The target is a bacterial DUF3892 domain-containing protein.

Target sequence: MTEIEITGIRKDNGNHENPFEAISHYRWVQHGTDNGGISPRLKVVGWLDDGVKAYVERVRPRAYCYVNTSRNGTRFLQTEADATEQNNLLKLPEV

Starting antibody Fv, numbered sequentially along each chain: VH: EVQLEESGPELVRPGTSVKISCKASGYDFLKGLIGWVKQRPGHGFEWIGDILPELGIATNNEKFRGKAILTADTSSSTAYMQLSSLTSEDSAVYFCARGAEPGIRYGYWGQGTSVTVSS VL: DIVLTQAAFSNPVTLGASASISCRSSKSVVRGNGVTLLYWYLQKPGQSPQLLIYQASNRASGAPDRFSGSGSGTDFTLRISRVEAEDVGVYYCAQDYSVTITFGGGTKLEIK

Co-folded model of the target and the binder:
């Protein structure tokens, strides 16, 4: 499947007003396959640009991601607002 | 220029399988999904699934789980769809398609492959 | 699955007149960043679909400027100013908001 779960984040050591900009990598897995890894933010953003569906499921139901852009022009993943704070990417384990 | 060239028409018997190809050119095949869409007269379009050639993995519409298998050969820039256990319900025109630009769905389409399942 | 509903036929129009085609979605197709994931396609007889409008209102490259799209989270309209004979075909809306991409049933444009 081209649907992936985002299961973790890796942060850089930068000083960021927007905490989503601090995420340098996402850990992801594609269930039902052996595919997964830790990939740079812009690589994963590129996959969503190409039509890949990504979600966070710390709790049910899962929250799907979309690409957002900060005031600084930085592109990053964010979960839909109705996913509430429970499936927020920033709450994922650091890897 | 982006082009998607599908394989020719198929006339097949029930219970067999068929494999349709979609040769891509004019862009980096590793970037972007190739989607597959079924069109039957009077039934409109049904999305079958997508494949991401970079990862070699596919997503199927649940309705097509077990019916359609999507693959890609990056060395030939060709996507494939195999339909199995064919019935008359599988008689249709099948399109491959890809995005027009990053973030923009299906802007380039193949010419369509007619599959006719005849008993 | 998100259901997209279209009437099967437009009201017949005279060449050079304007036409409108409606699409109604069973759920909102607006992403959290405000982007509306609704598309319009034209399939002319014997041809592959052609993308006309993406994101509800943006004209695709190669689409004539007489085509325009509008709408809100569930109600969408494709407008064709100055209809030409080459505009004959079936118009489909489609959404890519949900995991499963879905299409409307299509609206056939009829010319008087």
């Amino acid at each position: 499947m081209t649907e992936i779960e985002i299961t973790g984040i890796r942060k850089d050591n930068g000083n960021h007003e927007n905490p989503f900009e601090a995420i340098s990598h996402y850990r992801w897995v594609q269930h039902g396959t052996d595919n997964g890894g830790i990939s740079p933010r812009l690589k994963v953003v590129g996959w969503l640009d190409d039509g890949v569906k990504a979600y966070v499921e710390r709790v049910r139901p899962r929250a799907y991601c979309y690409v957002n852009t900060s005031r600084n022009g930085t592109r990053f993943l964010q979960t839909e607002a109705d996913a509430t704070e429970q499936n927020n990417l920033l709450k994922l384990p650091e890897v | 220029e982006v082009q998607l060239e599908e394989s020719g028409p198929e006339l097949v018997r029930p219970g067999t399988s068929v494999k349709i190809s979609c040769k891509a050119s004019g862009y980096d095949f590793l970037k972007g999904l190739i989607g597959w869409v079924k069109q039957r007269p009077g039934h409109g379009f049904e999305w079958i699934g997508d494949i991401l050639p970079e990862l070699g993995i596919a997503t199927n519409n649940e309705k097509f789980r077990g019916k359609a298998i999507l693959t890609a050969d990056t060395s030939s820039s060709t996507a494939y769809m195999q339909l199995s256990s064919l019935t008359s319900e599988d008689s249709a025109v099948y399109f491959c398609a890809r995005g027009a630009e990053p973030g923009i769905r299906y802007g380039y389409w193949g010419q369509g492959t007619s599959v006719t399942v005849s008993s | 699955d998100i259901v997209l509903t279209q009437a099967a036929f437009s009201n017949p129009v005279t060449l050079g007149a304007s036409a409108s085609i409606s699409c109604r979605s069973s759920k909102s197709v607006v992403r959290g960043n405000g982007v509306t994931l609704l598309y319009w396609y034209l399939q002319k007889p014997g041809q592959s679909p052609q993308l006309l409008i993406y994101q509800a209102s943006n004209r695709a490259s190669g689409a004539p400027d007489r085509f325009s799209g509008s709408g809100s989270g569930t109600d969408f309209t494709l407008r064709i100013s100055r209809v030409e004979a080459e505009d004959v075909g079936v118009y489909y809306c489609a959404q890519d908001y949900s995991v499963t991409i879905t299409f409307g049933g299509g609206t056939k444009l009829e010319i008087k």

All structures and outcomes here came from computer prediction rather than measurement, and real binding may differ.

## Trial 1: Heavy 59 and light 96

The first trial put glutamine in place of heavy Thr59 and glycine in place of light Asp96. Predicted affinity decreased sharply from that of the starting design. Thr59, in CDR-H2, had rested against target Met1 and Thr2 and hydrogen-bonded to Thr2, while Asp96, in CDR-L3, had formed a salt bridge with target Lys53. Glutamine may have been too long for its site, and glycine removed the charge facing the lysine. The variant could not be placed reliably on the target, and neither swap could be blamed alone.

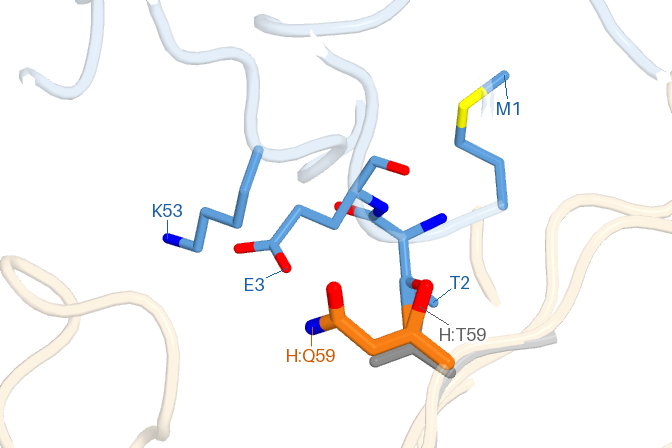
Glutamine in place of heavy Thr59 near target Met1, Thr2, Glu3 and Lys53, with the old side chain gray, the new one orange and target residues blue. These views use one predicted model apiece and draw its polar contacts as dashes; the text follows the consensus of the predictions, so the two can differ.

## Trial 2: Heavy 32 and light 96

With asparagine in place of heavy Gly32 and glutamate in place of light Asp96, the design scored below the current lead, still the starting antibody. The backbone of Gly32, in CDR-H1, had hydrogen-bonded to target Asp50, and adding a side chain may have crowded that approach. Glutamate kept the negative charge facing target Lys53 but held it one carbon farther out. The binding geometry was too uncertain to show which change mattered.

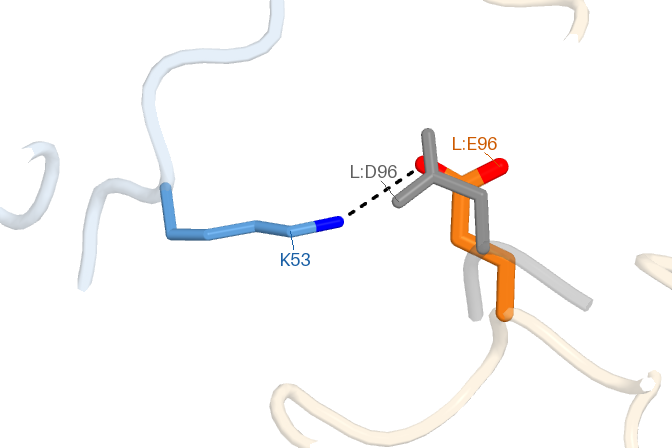
Glutamate in place of light Asp96, shown with target Lys53.

## Trial 3: Heavy 55

Valine in place of heavy Leu55 was predicted to diminish binding. This CDR-H2 leucine had lain against target Trp28 and Trp47, whose broad rings suit a nonpolar partner. Valine is also nonpolar, but it is shorter and branches closer to the backbone. It may have fallen short of the rings, although no dependable model of the complex emerged to confirm this.

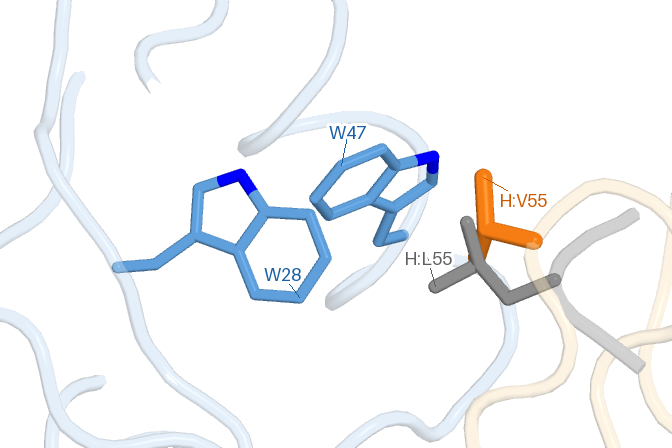
Valine in place of heavy Leu55, shown with target Trp28 and Trp47.

## Trial 4: Heavy 55 and light 96

This trial combined methionine in place of heavy Leu55 with glutamate in place of light Asp96. Predicted binding was weaker, and the antibody's placement was uncertain. Methionine had the length to reach the target tryptophans, but its flexible, unbranched chain may have fitted them less snugly than leucine. The glutamate facing target Lys53 had also been part of trial 2 and could equally have been responsible.

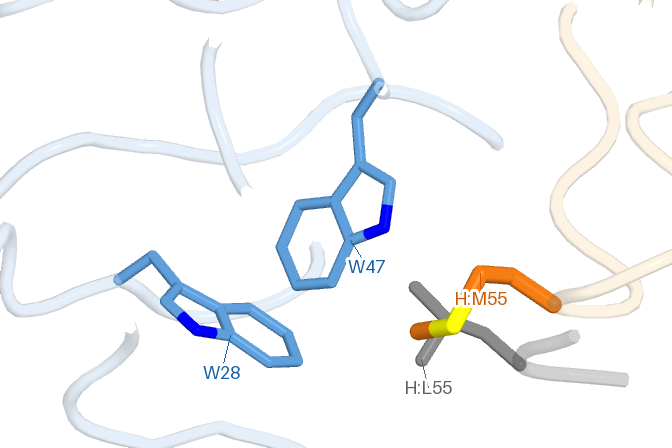
Methionine in place of heavy Leu55, shown with target Trp28 and Trp47.

## Trial 5: Light 31 and 98

The modelled interface deteriorated with phenylalanine in place of light Arg31 and alanine in place of light Ser98. Arg31, in CDR-L1, had leaned on target Tyr66 and formed a salt bridge with target Glu80, at the price of lying near the positive target Lys53. Phenylalanine removed the possibility of both attraction and repulsion. Ser98 had only grazed Lys53, making the arginine the likelier loss, but the swaps were not tested separately and the new contacts were unresolved.

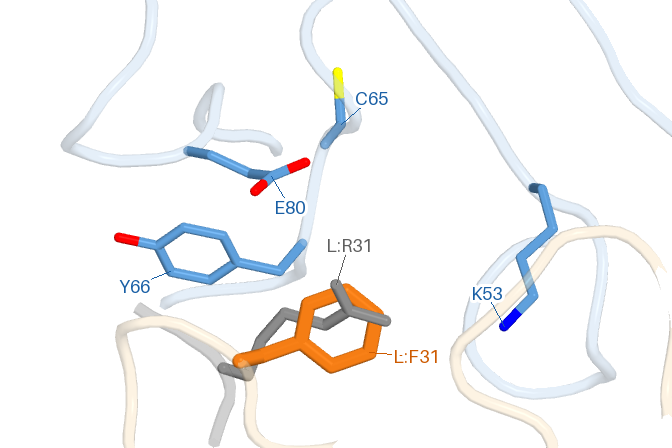
Phenylalanine in place of light Arg31, shown with target Lys53, Cys65, Tyr66 and Glu80.

## Trial 6: Light 31 and 33

Asparagine in place of light Arg31, together with leucine in place of light Asn33, decreased predicted affinity. Asn33 had touched target Tyr66 and hydrogen-bonded to the backbone of target Val67, a bond that a leucine side chain cannot make. At position 31, asparagine lacked the reach and charge that arginine had offered target Glu80. Either change could have unsettled CDR-L1, and the model found no convincing bound arrangement.

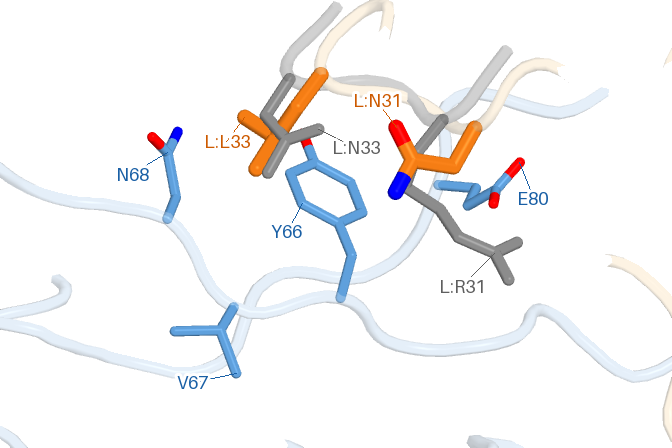
Leucine in place of light Asn33 and asparagine in place of light Arg31, shown with target Tyr66, Val67, Asn68 and Glu80.

## Trial 7: Light 33

On its own, threonine in place of light Asn33 scored below the current lead. Threonine can form hydrogen bonds, but its branched shape and shorter polar reach may have suited target Tyr66 and Val67 less well than asparagine's amide. Its contacts could not be assigned with confidence, but polarity alone appeared insufficient here.

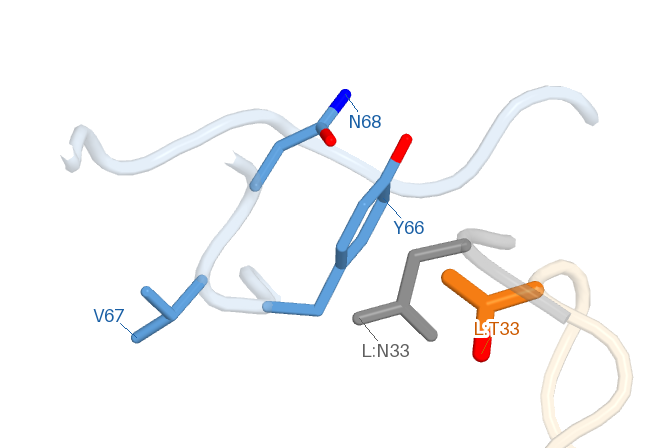
Threonine in place of light Asn33, shown with target Tyr66, Val67 and Asn68.

## Trial 8: Heavy 52

Predicted binding was weaker with aspartate in place of heavy Leu52. The leucine, in CDR-H2, had pressed against target Trp47. Aspartate has a similar outline but carries a charge that is costly to remove from water. That cost was a plausible explanation, though the complex was not modelled reliably.

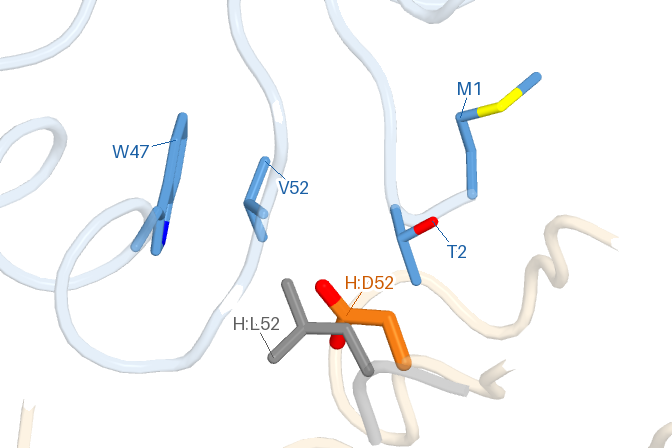
Aspartate in place of heavy Leu52, shown with target Met1, Thr2, Trp47 and Val52.

## Trial 9: Heavy 59 and light 32

Serine in place of heavy Thr59 and tyrosine in place of light Gly32 were together predicted to diminish binding. Serine kept a hydroxyl that could face target Thr2, while giving up a methyl group. The backbone of Gly32 had hydrogen-bonded to target Glu80, and a bulky ring may have obstructed this approach or reshaped the loop. Tyrosine was the more drastic change, but the doubtful geometry left the cause open.

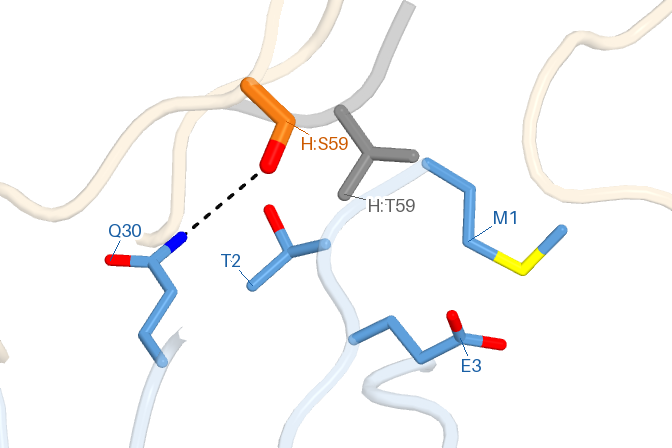
Serine in place of heavy Thr59, shown with target Met1, Thr2, Glu3 and Gln30.

## Trial 10: Light 99

With glycine in place of light Val99, predicted affinity decreased. This CDR-L3 valine had sat against target Tyr64. Glycine left no side chain to engage the target and probably made the loop more flexible. No trustworthy binding arrangement was found, and the starting design remained the current lead.

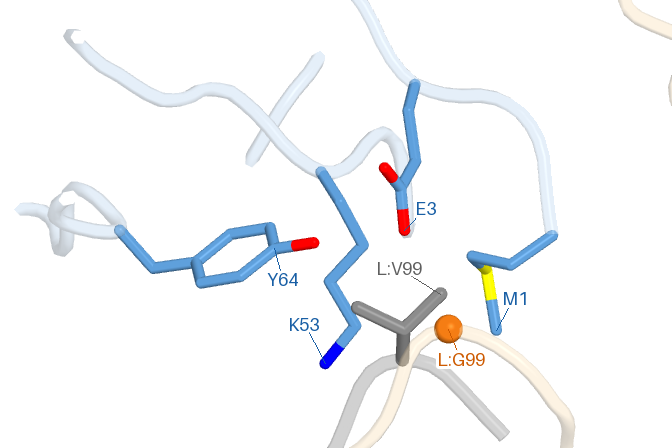
Glycine in place of light Val99, shown with target Met1, Glu3, Lys53 and Tyr64.

## Trial 11: Heavy 59 and light 99

With alanine in place of heavy Thr59 and serine in place of light Val99, the modelled interface improved, and both swaps entered the current lead. Alanine gave up threonine's hydrogen bonds but stayed against target Met1 and Thr2. Serine exchanged valine's contact with target Tyr64 for a hydrogen bond to target Glu3 and a backbone-to-backbone bond with Met1.

Heavy Trp47 and heavy Asp50 also came against target Met1, and heavy Leu33 gained a backbone-to-backbone bond with target Asp50. Meanwhile, light Arg31 left target Tyr66, light Asn33 lost its bond to target Val67, and light Asp96 lost its salt bridge with target Lys53. A closer fit around the target's N-terminus apparently outweighed these losses, although neither swap could be credited alone.

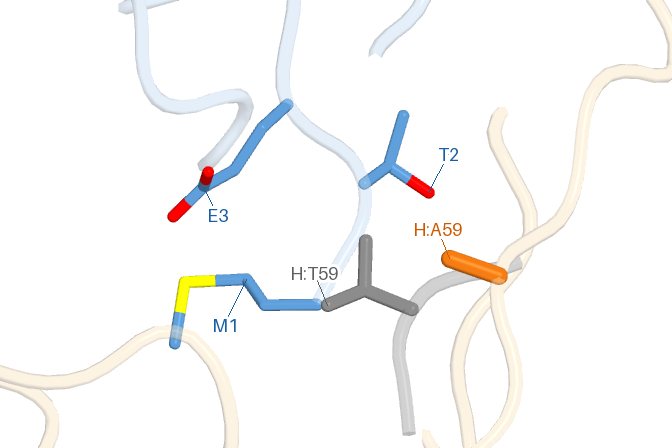
Alanine in place of heavy Thr59, shown with target Met1, Thr2 and Glu3.

## Trial 12: Heavy 32 and 33

Tyrosine in place of heavy Gly32 and histidine in place of heavy Leu33 made predicted binding much weaker. Both original residues had hydrogen-bonded to target Asp50 through their backbones, and Leu33 had nestled against target Asp50, Gly51 and Val52. Two rings may have been too much for such a close approach, and histidine is also more polar than leucine. The variant had no credible position on the target.

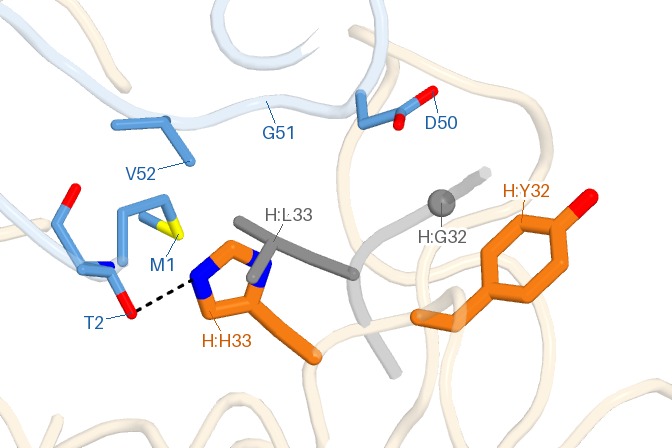
Histidine in place of heavy Leu33 and tyrosine in place of heavy Gly32, shown with target Met1, Thr2, Asp50, Gly51 and Val52.

## Trial 13: Heavy 54 and light 33

The design carrying tryptophan in place of heavy Glu54 and methionine in place of light Asn33 scored far below the current lead. Glu54 had formed a salt bridge with target Lys43 and a hydrogen bond to target Trp47, despite lying near the negative target Asp50. Tryptophan replaced that charge with bulk. Asn33 had retained only its contact with target Tyr66, so the glutamate seemed the greater loss, but the paired swaps and an unresolved complex prevented a firm conclusion.

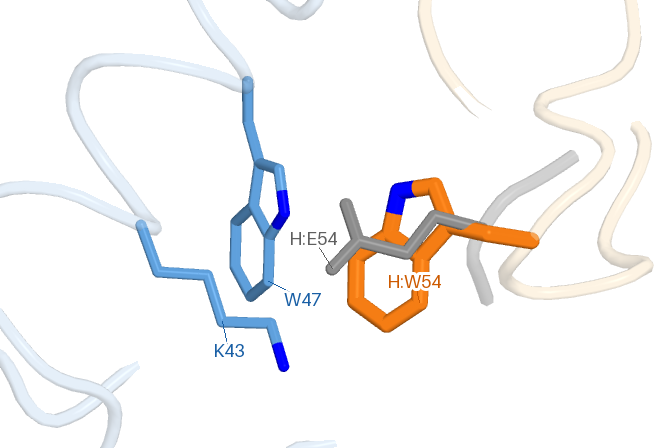
Tryptophan in place of heavy Glu54, shown with target Lys43 and Trp47.

## Trial 14: Heavy 57

Leucine in place of heavy Ile57 was predicted to boost binding and was carried forward. Isoleucine, in CDR-H2, had touched target Thr2 and Gln30. Leucine kept those contacts and also reached target Trp28 and Asn35, while heavy Leu33 ceased to rest against target Asp50. Since the two side chains are isomers, the gain probably came from shape: a branch farther from the backbone covered this surface better.

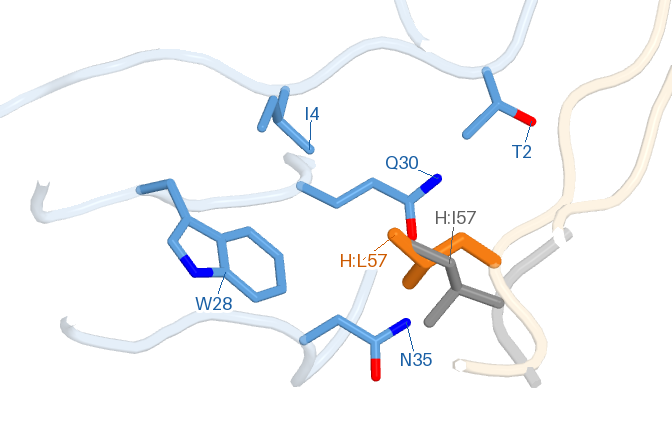
Leucine in place of heavy Ile57, shown with target Thr2, Ile4, Trp28, Gln30 and Asn35.

## Trial 15: Heavy 29 and 58

Predicted affinity increased with serine in place of heavy Phe29 and valine in place of heavy Ala58, and both joined the current lead. Their own contacts did not explain why. Position 29 had no lasting contact with the target before or after, and position 58 kept its backbone hydrogen bond to target Gln30.

Elsewhere, heavy Lys31 met target Asp50, heavy Leu52 reached target Val52, and light Asn33 moved from target Tyr66 to Glu80. Heavy Gly32 lost its bond to target Asp50, and heavy Arg105 lost touch with target Met1. These shifts suggested that one or both swaps had reseated the loops.

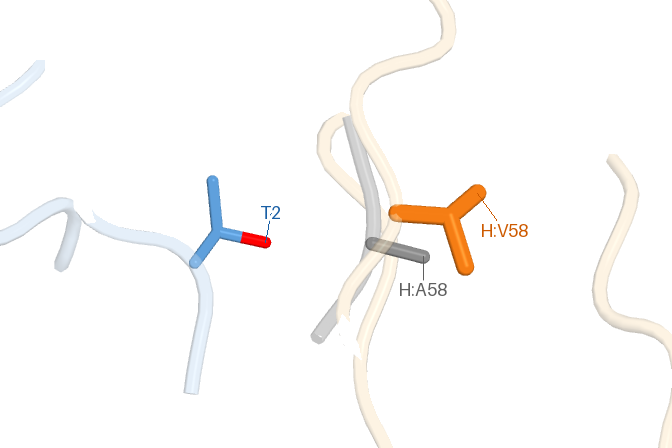
Valine in place of heavy Ala58, shown with target Thr2.

## Trial 16: Heavy 30

With threonine in place of heavy Leu30, the modelled interface deteriorated markedly. Neither residue made steady contact with the target, so the effect was probably indirect. Heavy Lys31 slipped from target Asp50, heavy Leu33 from target Thr2, and heavy Leu52 from target Val52. Heavy Leu33 regained target Asp50 and light Asn33 regained target Tyr66, evidently without compensating. Leu30 may have supported the shape of CDR-H1.

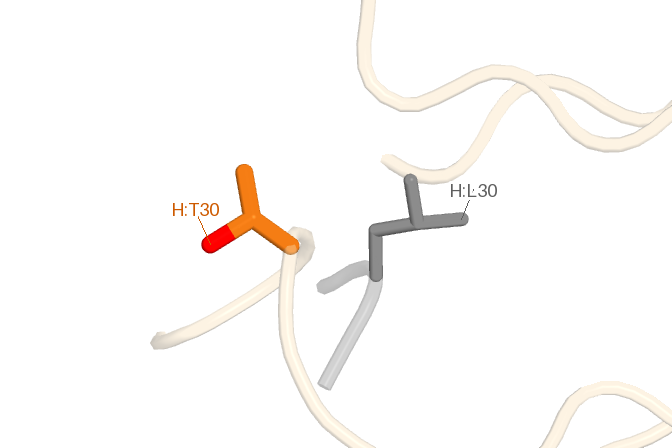
Threonine in place of heavy Leu30, with no target residue close enough to be drawn.

## What the predictions favor

The best design came from trial 15 and scored far above the start, with a confidently modelled interface. It carried heavy Ser29, Leu57, Val58 and Ala59, and light Ser99.

Final sequence: VH: EVQLEESGPELVRPGTSVKISCKASGYDSLKGLIGWVKQRPGHGFEWIGDILPELGLVANNEKFRGKAILTADTSSSTAYMQLSSLTSEDSAVYFCARGAEPGIRYGYWGQGTSVTVSS VL: DIVLTQAAFSNPVTLGASASISCRSSKSVVRGNGVTLLYWYLQKPGQSPQLLIYQASNRASGAPDRFSGSGSGTDFTLRISRVEAEDVGVYYCAQDYSSTITFGGGTKLEIK

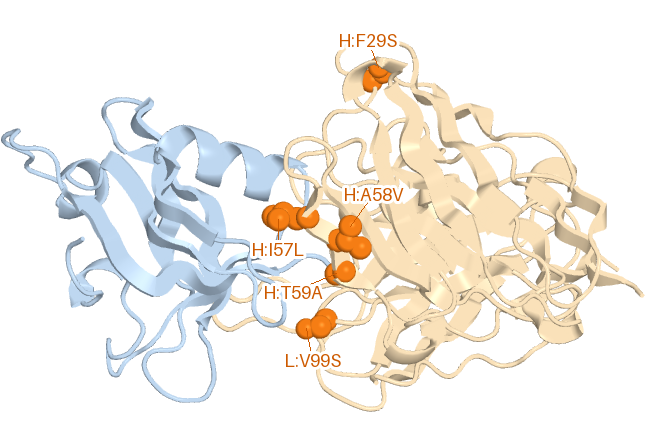
The whole final complex, with the target pale blue, the binder pale orange and side chains that differ from the start as orange spheres.

The predictions favor leucines at heavy 52, 55 and 57, covering the surface around target Trp28 and Trp47, and at heavy 33, against target Gly51 and Val52. At the target's N-terminus, they favor a small alanine at heavy 59 paired with a hydrogen-bonding serine at light 99, supported by heavy Trp47 and heavy Asp50.

Opposite charges completed the final model: heavy Lys31 with target Asp50, heavy Glu54 with target Lys43, and light Asp96, its salt bridge restored, with target Lys53. Backbone hydrogen bonds joined heavy Gly103 to target Asp49 and light Gly32 to target Glu80.

The clearest things to avoid, each tested alone, were charge at heavy 52, a shorter side chain at heavy 55, glycine at light 99, and threonine at light 33 or heavy 30. Paired swaps also argued, less firmly, against enlarging Gly32 in either chain or replacing heavy Glu54, light Arg31 or light Asp96.